# Reading a Nanobody Interface: Study Problems on a Dioxygenase-Family Target

## The target and its site

The target is a protein from Bacteriovoracales in the Dopa 4,5-dioxygenase family; the sequence shown may be one domain of it. The binder is a nanobody. Its structures are computed, and every stated effect on binding comes from a predictive model, not a laboratory test.

Target sequence: MNITVLDYHVHLYYDENSIEFAKDLAHRCKEKFPIEIWHFHEKFVGPHPMWSVQLSVQTADFGRVFEWITLNHKHLIVFTHPNTGDDLLDHTDHAIWLGKSLDLNIDIFKKA

The site mixes chemistries. Target strands offer Leu6, Asp7, His9, Gln54, Ser56 and Asn83. Loops add Trp38, His39, His41, Lys43, Val45, Gly46, Thr84, Gly85, Lys111 and Ala112, while helices supply Asp87, Ile108 and Phe109.

Starting binder: EVQLVESGGGLVQAGGSLRLSCVASGIISASNYLAWYRQPPGNERDWVATIIAVFTYEADSVKGRFTVSRDNAKNTLYLQMNSLEPEDTATYYCWDNRRHIWGQGTLVTVSS

Folding the sequences together gives this model.
């Protein structure tokens, strides 16, 4: 089976005390790399058990971007996955965690 | 090639209602992760609502007033907007999180 990775989604997790650091990190990343920064949520959305922002990273840039994030995320938990079209696998078997792992609400993908 | 086309915008008095539609060519049933964003005049795009499979999430500013839904048979995403306020004036865009594509937008103007 050919699995195509369209890009990578990097989710920065934060709370009310760390959201400003997350914003600064995301914007510094965008200054260095051609990523997309989506909405900085201040509520739980989708599978995410914390407030979060999605960064979208093209496959060609992923190695450099992920290296930079790994060295700069400090205290943030970071959840990264490829975007393959299989949401369940991307949020389980394909998950990459920085800091520590969290329990995602993956049941939302089982009801599709 | 995937395209998203929004429609249903217009001029409405405060307190009124509108239903926006977003028709996707050939892929809405394959993408479980769709959203509505809006761009008020002179401001950046801002998140409105997300639907993942059957689960919905709304920005606090629209919760209880806006409802996102979809009809997979028609490849259509909907945004039912009730109790409209002048602050809801914006161009509304639908968004496919898997492919990171936008529609052309549909303008909603809410008069006081």
């Amino acid at each position: 089976m050919n699995i195509t990775v369209l890009d990578y989604h990097v989710h920065l997790y934060y709370d009310e005390n760390s959201i400003e650091f997350a914003k600064d990190l995301a914007h510094r990343c965008k200054e260095k790399f051609p990523i997309e920064i989506w909405h900085f949520h201040e509520k739980f959305v989708g599978p995410h058990p914390m407030w979060s922002v999605q960064l979208s990273v093209q496959t060609a840039d992923f190695g450099r971007v992920f290296e930079w994030i790994t060295l700069n995320h400090k205290h943030l938990i970071v959840f990264t996955h490829p975007n393959t079209g299989d949401d369940l696998l991307d949020h389980t078997d394909h998950a990459i965690w920085l800091g520590k792992s969290l329990d995602l609400n993956i049941d939302i993908f089982k009801k599709a | 090639e995937v395209q998203l086309v929004e429609s249903g915008g217009g001029l409405v008095q405060a307190g009124g209602s509108l239903r926006l539609s977003c028709v996707a060519s050939g892929i809405i049933s394959a993408s479980n992760y769709l959203a509505w964003y809006r761009q008020p005049p002179g401001n950046e795009r801002d998140w409105v609502a997300t639907i993942i499979a059957v689960f919905t999430y709304e920005a606090d500013s629209v919760k209880g007033r806006f409802t996102v839904s979809r009809d997979n048979a028609k490849n259509t995403l909907y945004l039912q907007m009730n109790s409209l306020e002048p602050e809801d004036t914006a161009t509304y865009y639908c968004w496919d999180n898997r492919r990171h594509i936008w529609g052309q937008g549909t303008l909603v103007t809410v008069s006081s």

Residues are numbered sequentially along each chain, not by an antibody scheme. Each candidate edits the parent, meaning the best design so far.

## CDR3 beside Leu6, CDR2 beside Ile108

Problem 1. The first candidate puts tryptophan in place of Ala53 in CDR2 and leucine in place of Arg98 in CDR3. Does the starting design tolerate them?

Solution. This candidate ranks far worse in the prediction, and the parent stays. Ala53 packs on target Ala112; Arg98 packs on target Leu6 and Gly85, and its backbone hydrogen-bonds to Asn83. The model finds no trustworthy pose for the variant, so its contacts can't be compared. Tryptophan's bulk in alanine's small space is one plausible cause.

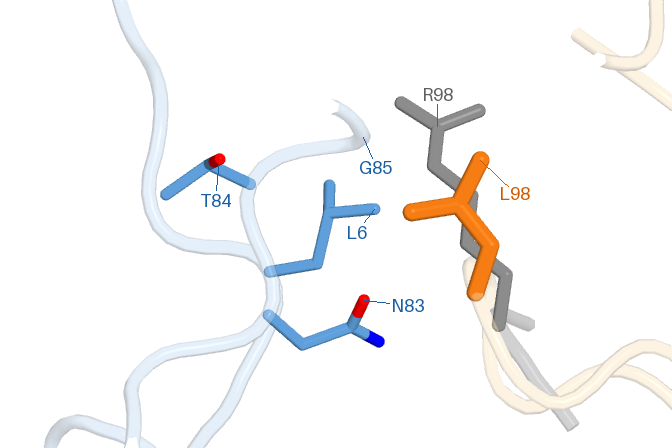
Close-up of leucine in place of Arg98 near target Leu6, Asn83, Thr84 and Gly85, with the old side chain gray, the new one orange and the target's residues blue. Throughout, dashed lines are the polar contacts of just the one model drawn; the text goes by what most predictions agree on, which may be fewer bonds.

Problem 2. Tyrosine replaces both Phe55 and Glu58 in CDR2. What do two new hydroxyl-bearing rings do?

Solution. The pair is predicted to be neutral, and the parent stays. Phe55 packs on target Ile108 and Lys111; Tyr55 keeps only Ile108. Position 58 still bonds to target Lys43, and binder Lys63 no longer sits close to that like-charged lysine. The bond at 58 comes from the binder's backbone, which probably explains why it survives a new side chain.

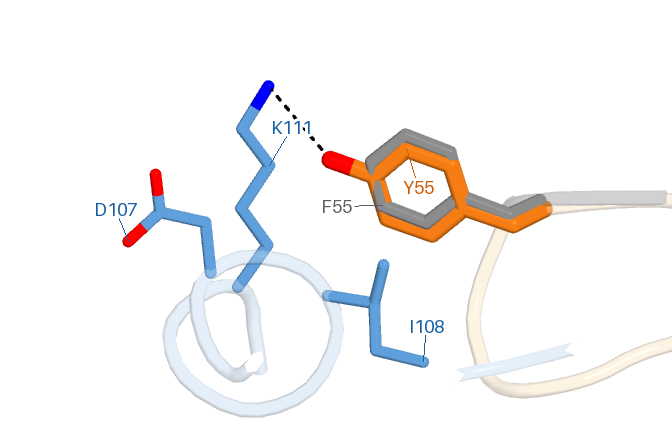
Close-up of tyrosine in place of Phe55, with target Asp107, Ile108 and Lys111.

Problem 3. Phenylalanine replaces Asn32 in CDR1, and lysine replaces Arg98. Is keeping the positive charge at 98 enough?

Solution. The candidate comes out behind in the prediction, and the parent is kept. Asn32 makes only slight contact with target Asp87 and Ala112, whereas Phe32 packs on Ala112. Lys98 keeps the backbone bond to Asn83 and packing on Gly85, and its side chain bonds to Gly85's backbone, but packing on Leu6 is gone. These mixed changes don't clearly explain the loss.

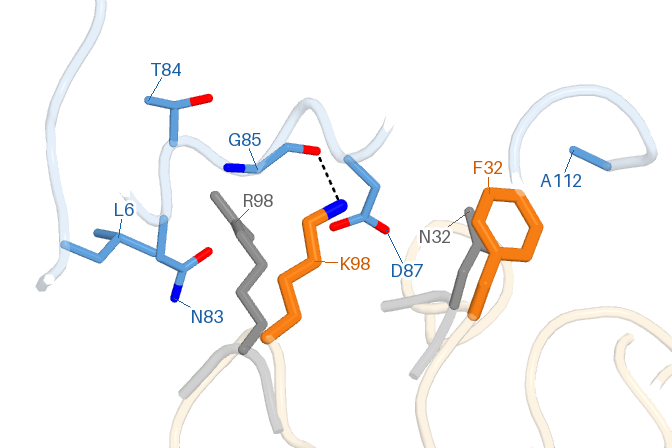
Close-up of lysine in place of Arg98 and phenylalanine in place of Asn32, with target Leu6, Asn83, Thr84, Gly85, Asp87 and Ala112.

## The CDR2 face: Ile108, Phe109 and Val45

Problem 4. Threonine replaces Ile52 and arginine replaces Tyr57, both in CDR2. Can more polar side chains serve here?

Solution. Computed binding goes down by a large margin, so neither edit is kept. In the parent, Ile52 packs on target Ile108 and Phe109, and Tyr57 on Val45 and Gly46. The variant has no reliable pose. Both edits put polarity where the target is mostly nonpolar, a likely reason, though the two aren't separated.

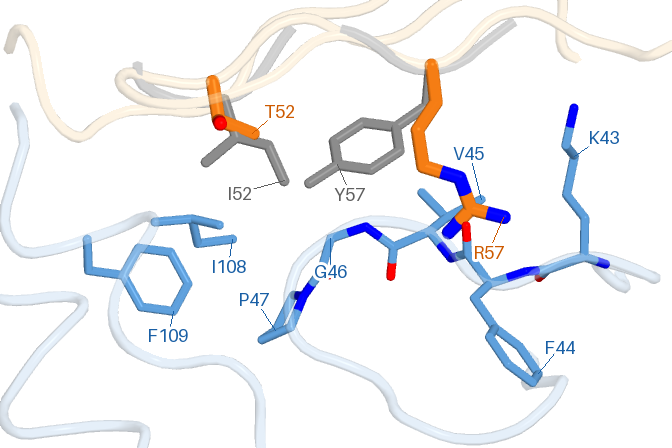
Close-up of arginine in place of Tyr57 and threonine in place of Ile52, laid onto the earlier design's pose, with target Lys43, Phe44, Val45, Gly46, Pro47, Ile108 and Phe109.

Problem 5. Leucine replaces Ile52 and tyrosine replaces Phe55. Are these near-relatives interchangeable?

Solution. The candidate ranks worse, and the parent stands. Leu52 still packs on target Ile108 and Phe109, and Tyr55 on Ile108 but no longer on Lys111. Asn32 even gains a hydrogen bond to Asp87, and Lys63 is no longer close to Lys43. The contacts don't explain the drop; leucine's different branching may fit less well.

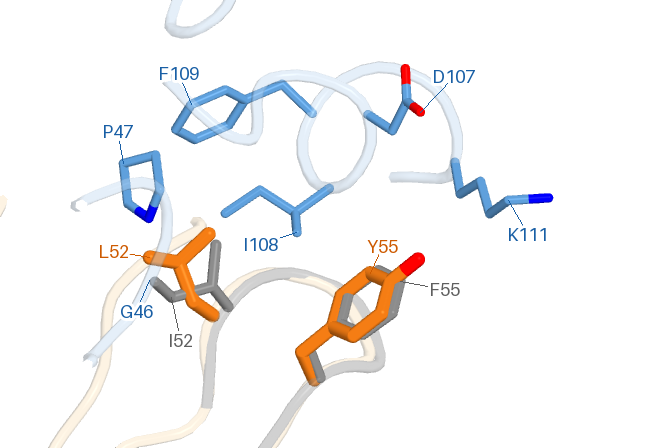
Close-up of leucine in place of Ile52 and tyrosine in place of Phe55, with target Gly46, Pro47, Asp107, Ile108, Phe109 and Lys111.

Problem 6. Glutamate replaces Tyr33 in CDR1, again with tyrosine in place of Phe55. What does the new partner change?

Solution. The pair is predicted to be beneficial, and both edits carry forward into a new parent. Position 33 has no steady target contact before or after. Tyr55 packs on target Ile108 but not Lys111, and Ser31 gains a hydrogen bond to Asp87. That new polar tie may help, but the gain can't be assigned to either edit.

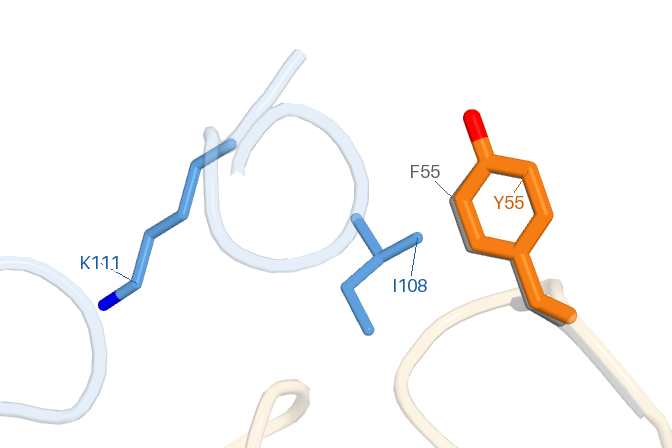
Close-up of tyrosine in place of Phe55, with target Ile108 and Lys111.

## Asp87, the histidine strand and Val45

Problem 7. Alanine replaces Ser31 in CDR1, and arginine replaces Tyr55. Does the new parent need that serine hydroxyl?

Solution. This one is inferior in the prediction and is dropped. Ser31 hydrogen-bonds to target Asp87 and packs on it; Ala31 only grazes Asp87, Phe109 and Ala112. Arg55 still packs on Ile108, and Tyr57's side chain gains a bond to Gly46's backbone. Elsewhere Trp47 loses Val45, Ile52 loses Phe109 and Arg98 loses Leu6. Alanine has no polar group to offer Asp87, a plausible part of the cost.

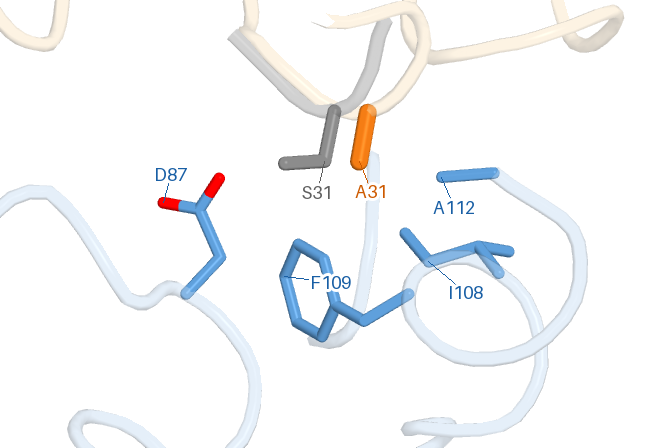
Close-up of alanine in place of Ser31, with target Asp87, Ile108, Phe109 and Ala112.

Problem 8. Isoleucine replaces Arg98 and threonine replaces His100, both in CDR3. How much do two contact-rich residues matter?

Solution. The prediction calls it even, so the parent stays. Ile98 keeps the backbone bond to target Asn83 but loses packing on Leu6 and Gly85 and a salt bridge with Asp87. Thr100 gives up His100's hydrogen bonds to Asp7, His9 and Ser56 and its packing on His9 and Trp38. Ser31's bond to Asp87 goes too. New packing of Tyr37 on Trp38 and Tyr55 on Lys111 may compensate, but the contacts alone wouldn't foretell a tie.

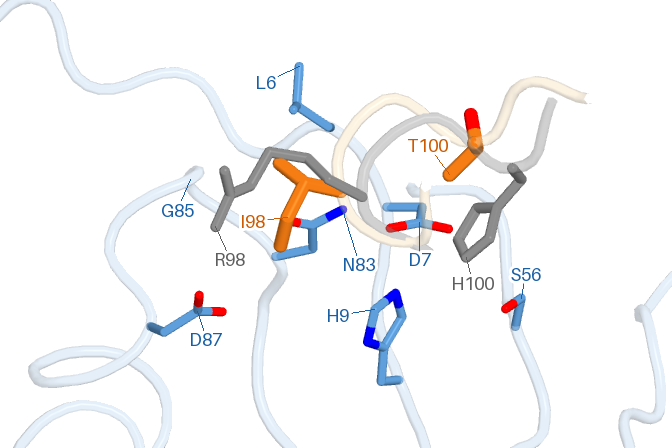
Close-up of isoleucine in place of Arg98 and threonine in place of His100, with target Leu6, Asp7, His9, Ser56, Asn83, Gly85 and Asp87.

Problem 9. Leucine replaces Tyr57 in CDR2, and serine replaces Asn97 in CDR3. Will a greasy side chain and a small polar one do the same jobs?

Solution. The candidate ranks far worse and isn't kept. Tyr57 packs on target Val45 and Gly46; Asn97 hydrogen-bonds to Gln54. With no dependable pose, the new contacts are unknown. Leucine is nonpolar but lacks an aromatic ring, which may matter at 57, though serine could equally be at fault.

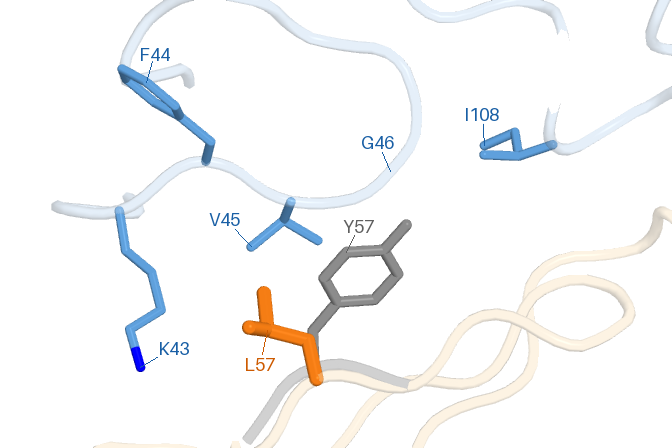
Close-up of leucine in place of Tyr57, laid onto the earlier design's pose, with target Lys43, Phe44, Val45, Gly46 and Ile108.

Problem 10. Glycine replaces Ser31, and glutamate replaces Tyr57. Could a negative charge exploit nearby Lys43?

Solution. It falls far behind in the prediction, and the parent remains. Glu57 does hydrogen-bond to target His41 and pack on Lys43, but the binder shifts. Trp47 loses His41, Lys43 and Val45, and Gly31 merely grazes Asp87, Ile108 and Phe109. Tyr37 gains Trp38, Ile52 gains Gly46 and Ala53 gains Ile108. Glutamate's attraction to Lys43 probably doesn't repay the lost aromatic packing.

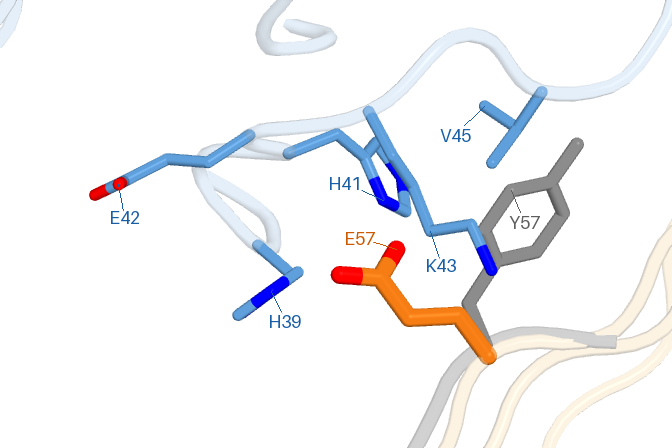
Close-up of glutamate in place of Tyr57, with the old binder laid onto the new pose, and target His39, His41, Glu42, Lys43 and Val45.

Problem 11. Valine replaces Asn32, and arginine replaces His100. What follows when the histidine goes?

Solution. Computed binding is essentially unchanged, and the parent stays. Val32, like Asn32, only skims target Asp87. Arg100 packs on Asp7 but loses His100's hydrogen bonds to Asp7, His9 and Ser56, and its packing on His9 and Trp38. Trp47 loses Lys43 and Val45; Arg98 loses Leu6. Tyr37 gains Trp38, while the side chains of Tyr57 and Arg98 bond to the backbones of Gly46 and Gly85. These gains may offset the losses.

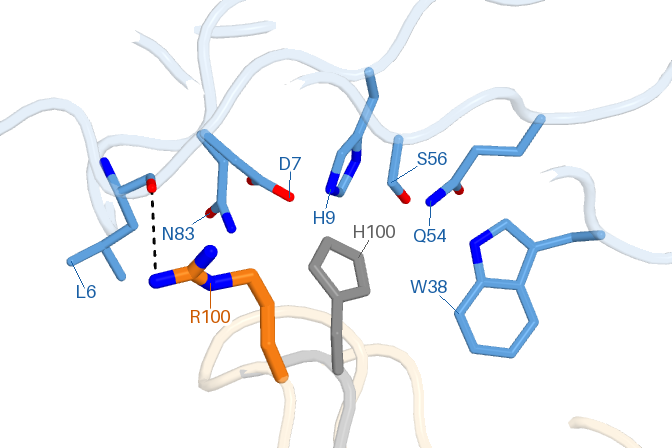
Close-up of arginine in place of His100, with target Leu6, Asp7, His9, Trp38, Gln54, Ser56 and Asn83.

## From the CDR2 core to the CDR3 tip

Problem 12. Arginine replaces Ile52, and tyrosine replaces Glu58. Can the centre of CDR2 carry a charge?

Solution. The pair is predicted to be strongly deleterious, and the parent stays. Ile52 packs on target Ile108 and Phe109, and Glu58's backbone bonds to Lys43; the variant yields no credible pose. Since Tyr58 was neutral alongside Tyr55 earlier, suspicion falls on Arg52, whose charge suits a nonpolar patch poorly.

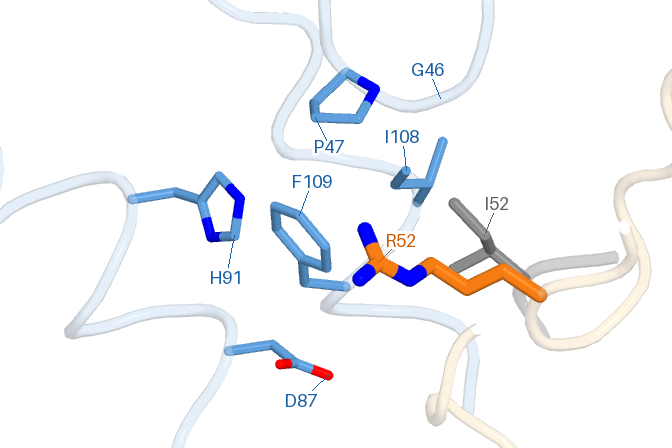
Close-up of arginine in place of Ile52, with target Gly46, Pro47, Asp87, His91, Ile108 and Phe109.

Problem 13. Proline replaces Ser31, and lysine replaces Arg98. Do the ties to Asp87 survive?

Solution. They don't, and the candidate ranks worse, leaving the parent in place. Pro31 only brushes target Asp87 and Phe109. Lys98 keeps the backbone bond to Asn83 and packing on Gly85, but loses Leu6 and the salt bridge with Asp87. Tyr57's side chain gains Gly46's backbone. Fewer polar ties to Asp87 may contribute, yet the Ile98 candidate lost the same ones at no predicted cost.

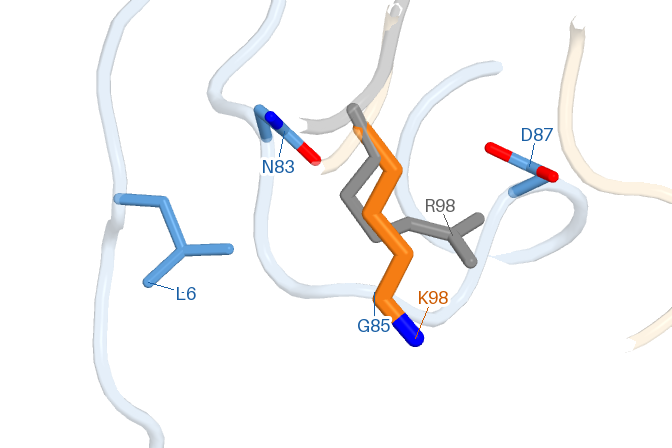
Close-up of lysine in place of Arg98, with target Leu6, Asn83, Gly85 and Asp87.

Problem 14. Tryptophan replaces Tyr55, and phenylalanine replaces Asn97. Does more aromatic surface help?

Solution. By the prediction it is far inferior, and the parent holds. Tyr55 packs on target Ile108, and Asn97 hydrogen-bonds to Gln54. No convincing pose emerges for the variant. Phenylalanine can't replace Asn97's side-chain hydrogen bond, a reasonable suspect, but Trp55 may share the blame.

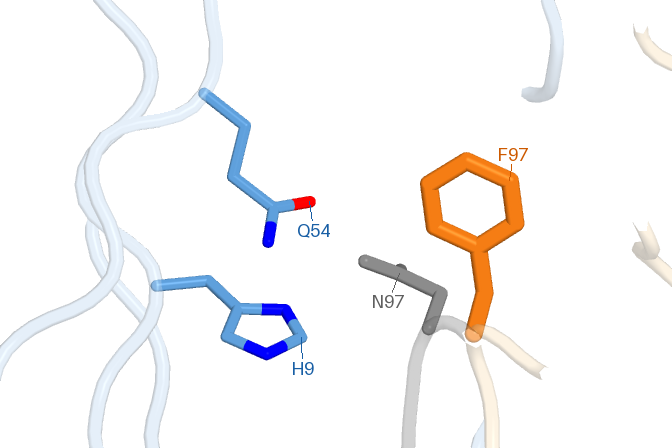
Close-up of phenylalanine in place of Asn97, with target His9 and Gln54.

Problem 15. Arginine replaces Asn32 in CDR1, and tyrosine replaces Arg99 in CDR3. Can residues with little contact be put to use?

Solution. The candidate comes out ahead in the prediction, and both edits join the parent. Arg32 still makes only passing contact with target Asp87. Arg99 had no steady contact, but Tyr99 packs on Leu6. Tyr55 gains Lys111, and Arg98 trades its salt bridge with Asp87 for side-chain bonds to Asn83 and the backbone of Thr84. Tyr99's added nonpolar contact is a likely contributor, though Arg32 isn't ruled out.

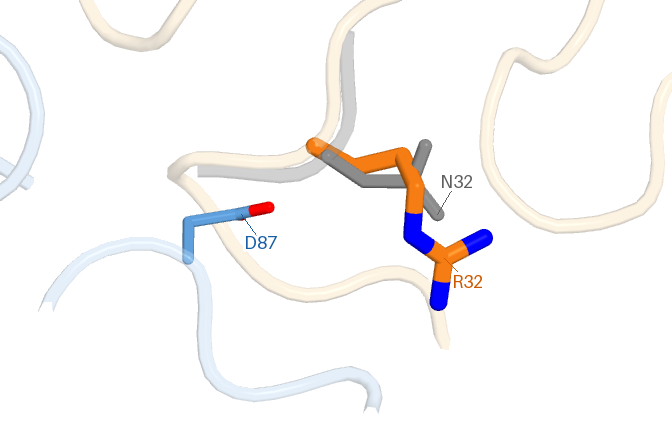
Close-up of arginine in place of Asn32, with target Asp87.

Problem 16. Threonine replaces Asn97, and phenylalanine replaces Arg98. Can packing stand in for hydrogen bonds?

Solution. Computed binding drops sharply, and the parent is unchanged. Phe98 packs on target Leu6, Asn83, Thr84 and Gly85 and keeps the backbone bond to Asn83, but Arg98's side-chain bonds to Asn83 and Thr84 vanish. Thr97 only touches His9, Gln54 and Asn83 lightly, and His100 loses Trp38. Losing Asn97's bond to Gln54 is a plausible cause, though the edits aren't separated.

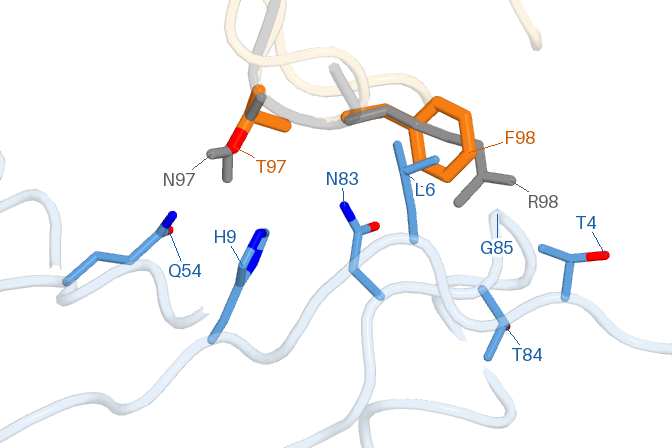
Close-up of phenylalanine in place of Arg98 and threonine in place of Asn97, with target Thr4, Leu6, His9, Gln54, Asn83, Thr84 and Gly85.

## The assembled interface

The best design overall is the parent from Problem 15. It carries Arg32, Glu33, Tyr55 and Tyr99, and ranks far better than the start, with a confidently predicted interface.

Best design: EVQLVESGGGLVQAGGSLRLSCVASGIISASRELAWYRQPPGNERDWVATIIAVYTYEADSVKGRFTVSRDNAKNTLYLQMNSLEPEDTATYYCWDNRYHIWGQGTLVTVSS

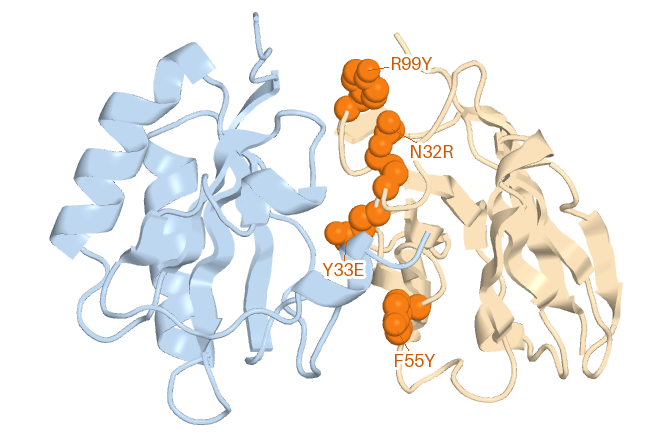
The whole complex, target pale blue and binder pale orange, with the side chains that differ from the start as orange spheres.

## What this target wants from a binder

The predictions favor a nonpolar residue at 52, against target Ile108 and Phe109. Isoleucine outranks every candidate with leucine, threonine or arginine there, though each had a partner edit. At 57, they favor tyrosine's ring against Val45 and Gly46: arginine, leucine and glutamate all came with large predicted losses. Tyrosine at 55 works in the best design, but its results varied with its partners; arginine and tryptophan appeared only in losing pairs.

In CDR3, keep asparagine at 97 for its bond to Gln54; serine, phenylalanine and threonine each sat in candidates that ranked far worse. Tyrosine at 99 is favored for reaching Leu6. Arginine at 98 makes many contacts, yet isoleucine there was neutral in one pair, so its necessity is unproven. His100 also looks important, but both pairs replacing it were neutral.

In CDR1, serine at 31 suits Asp87, and alanine, glycine and proline all accompanied losses. Positions 32 and 33 touch the target little; arginine and glutamate there belong to improved pairs, without separate credit. Avoid charge at 52, loss of the ring at 57 and, more tentatively, bulk at 53. A longer contact list alone doesn't guarantee a better predicted rank.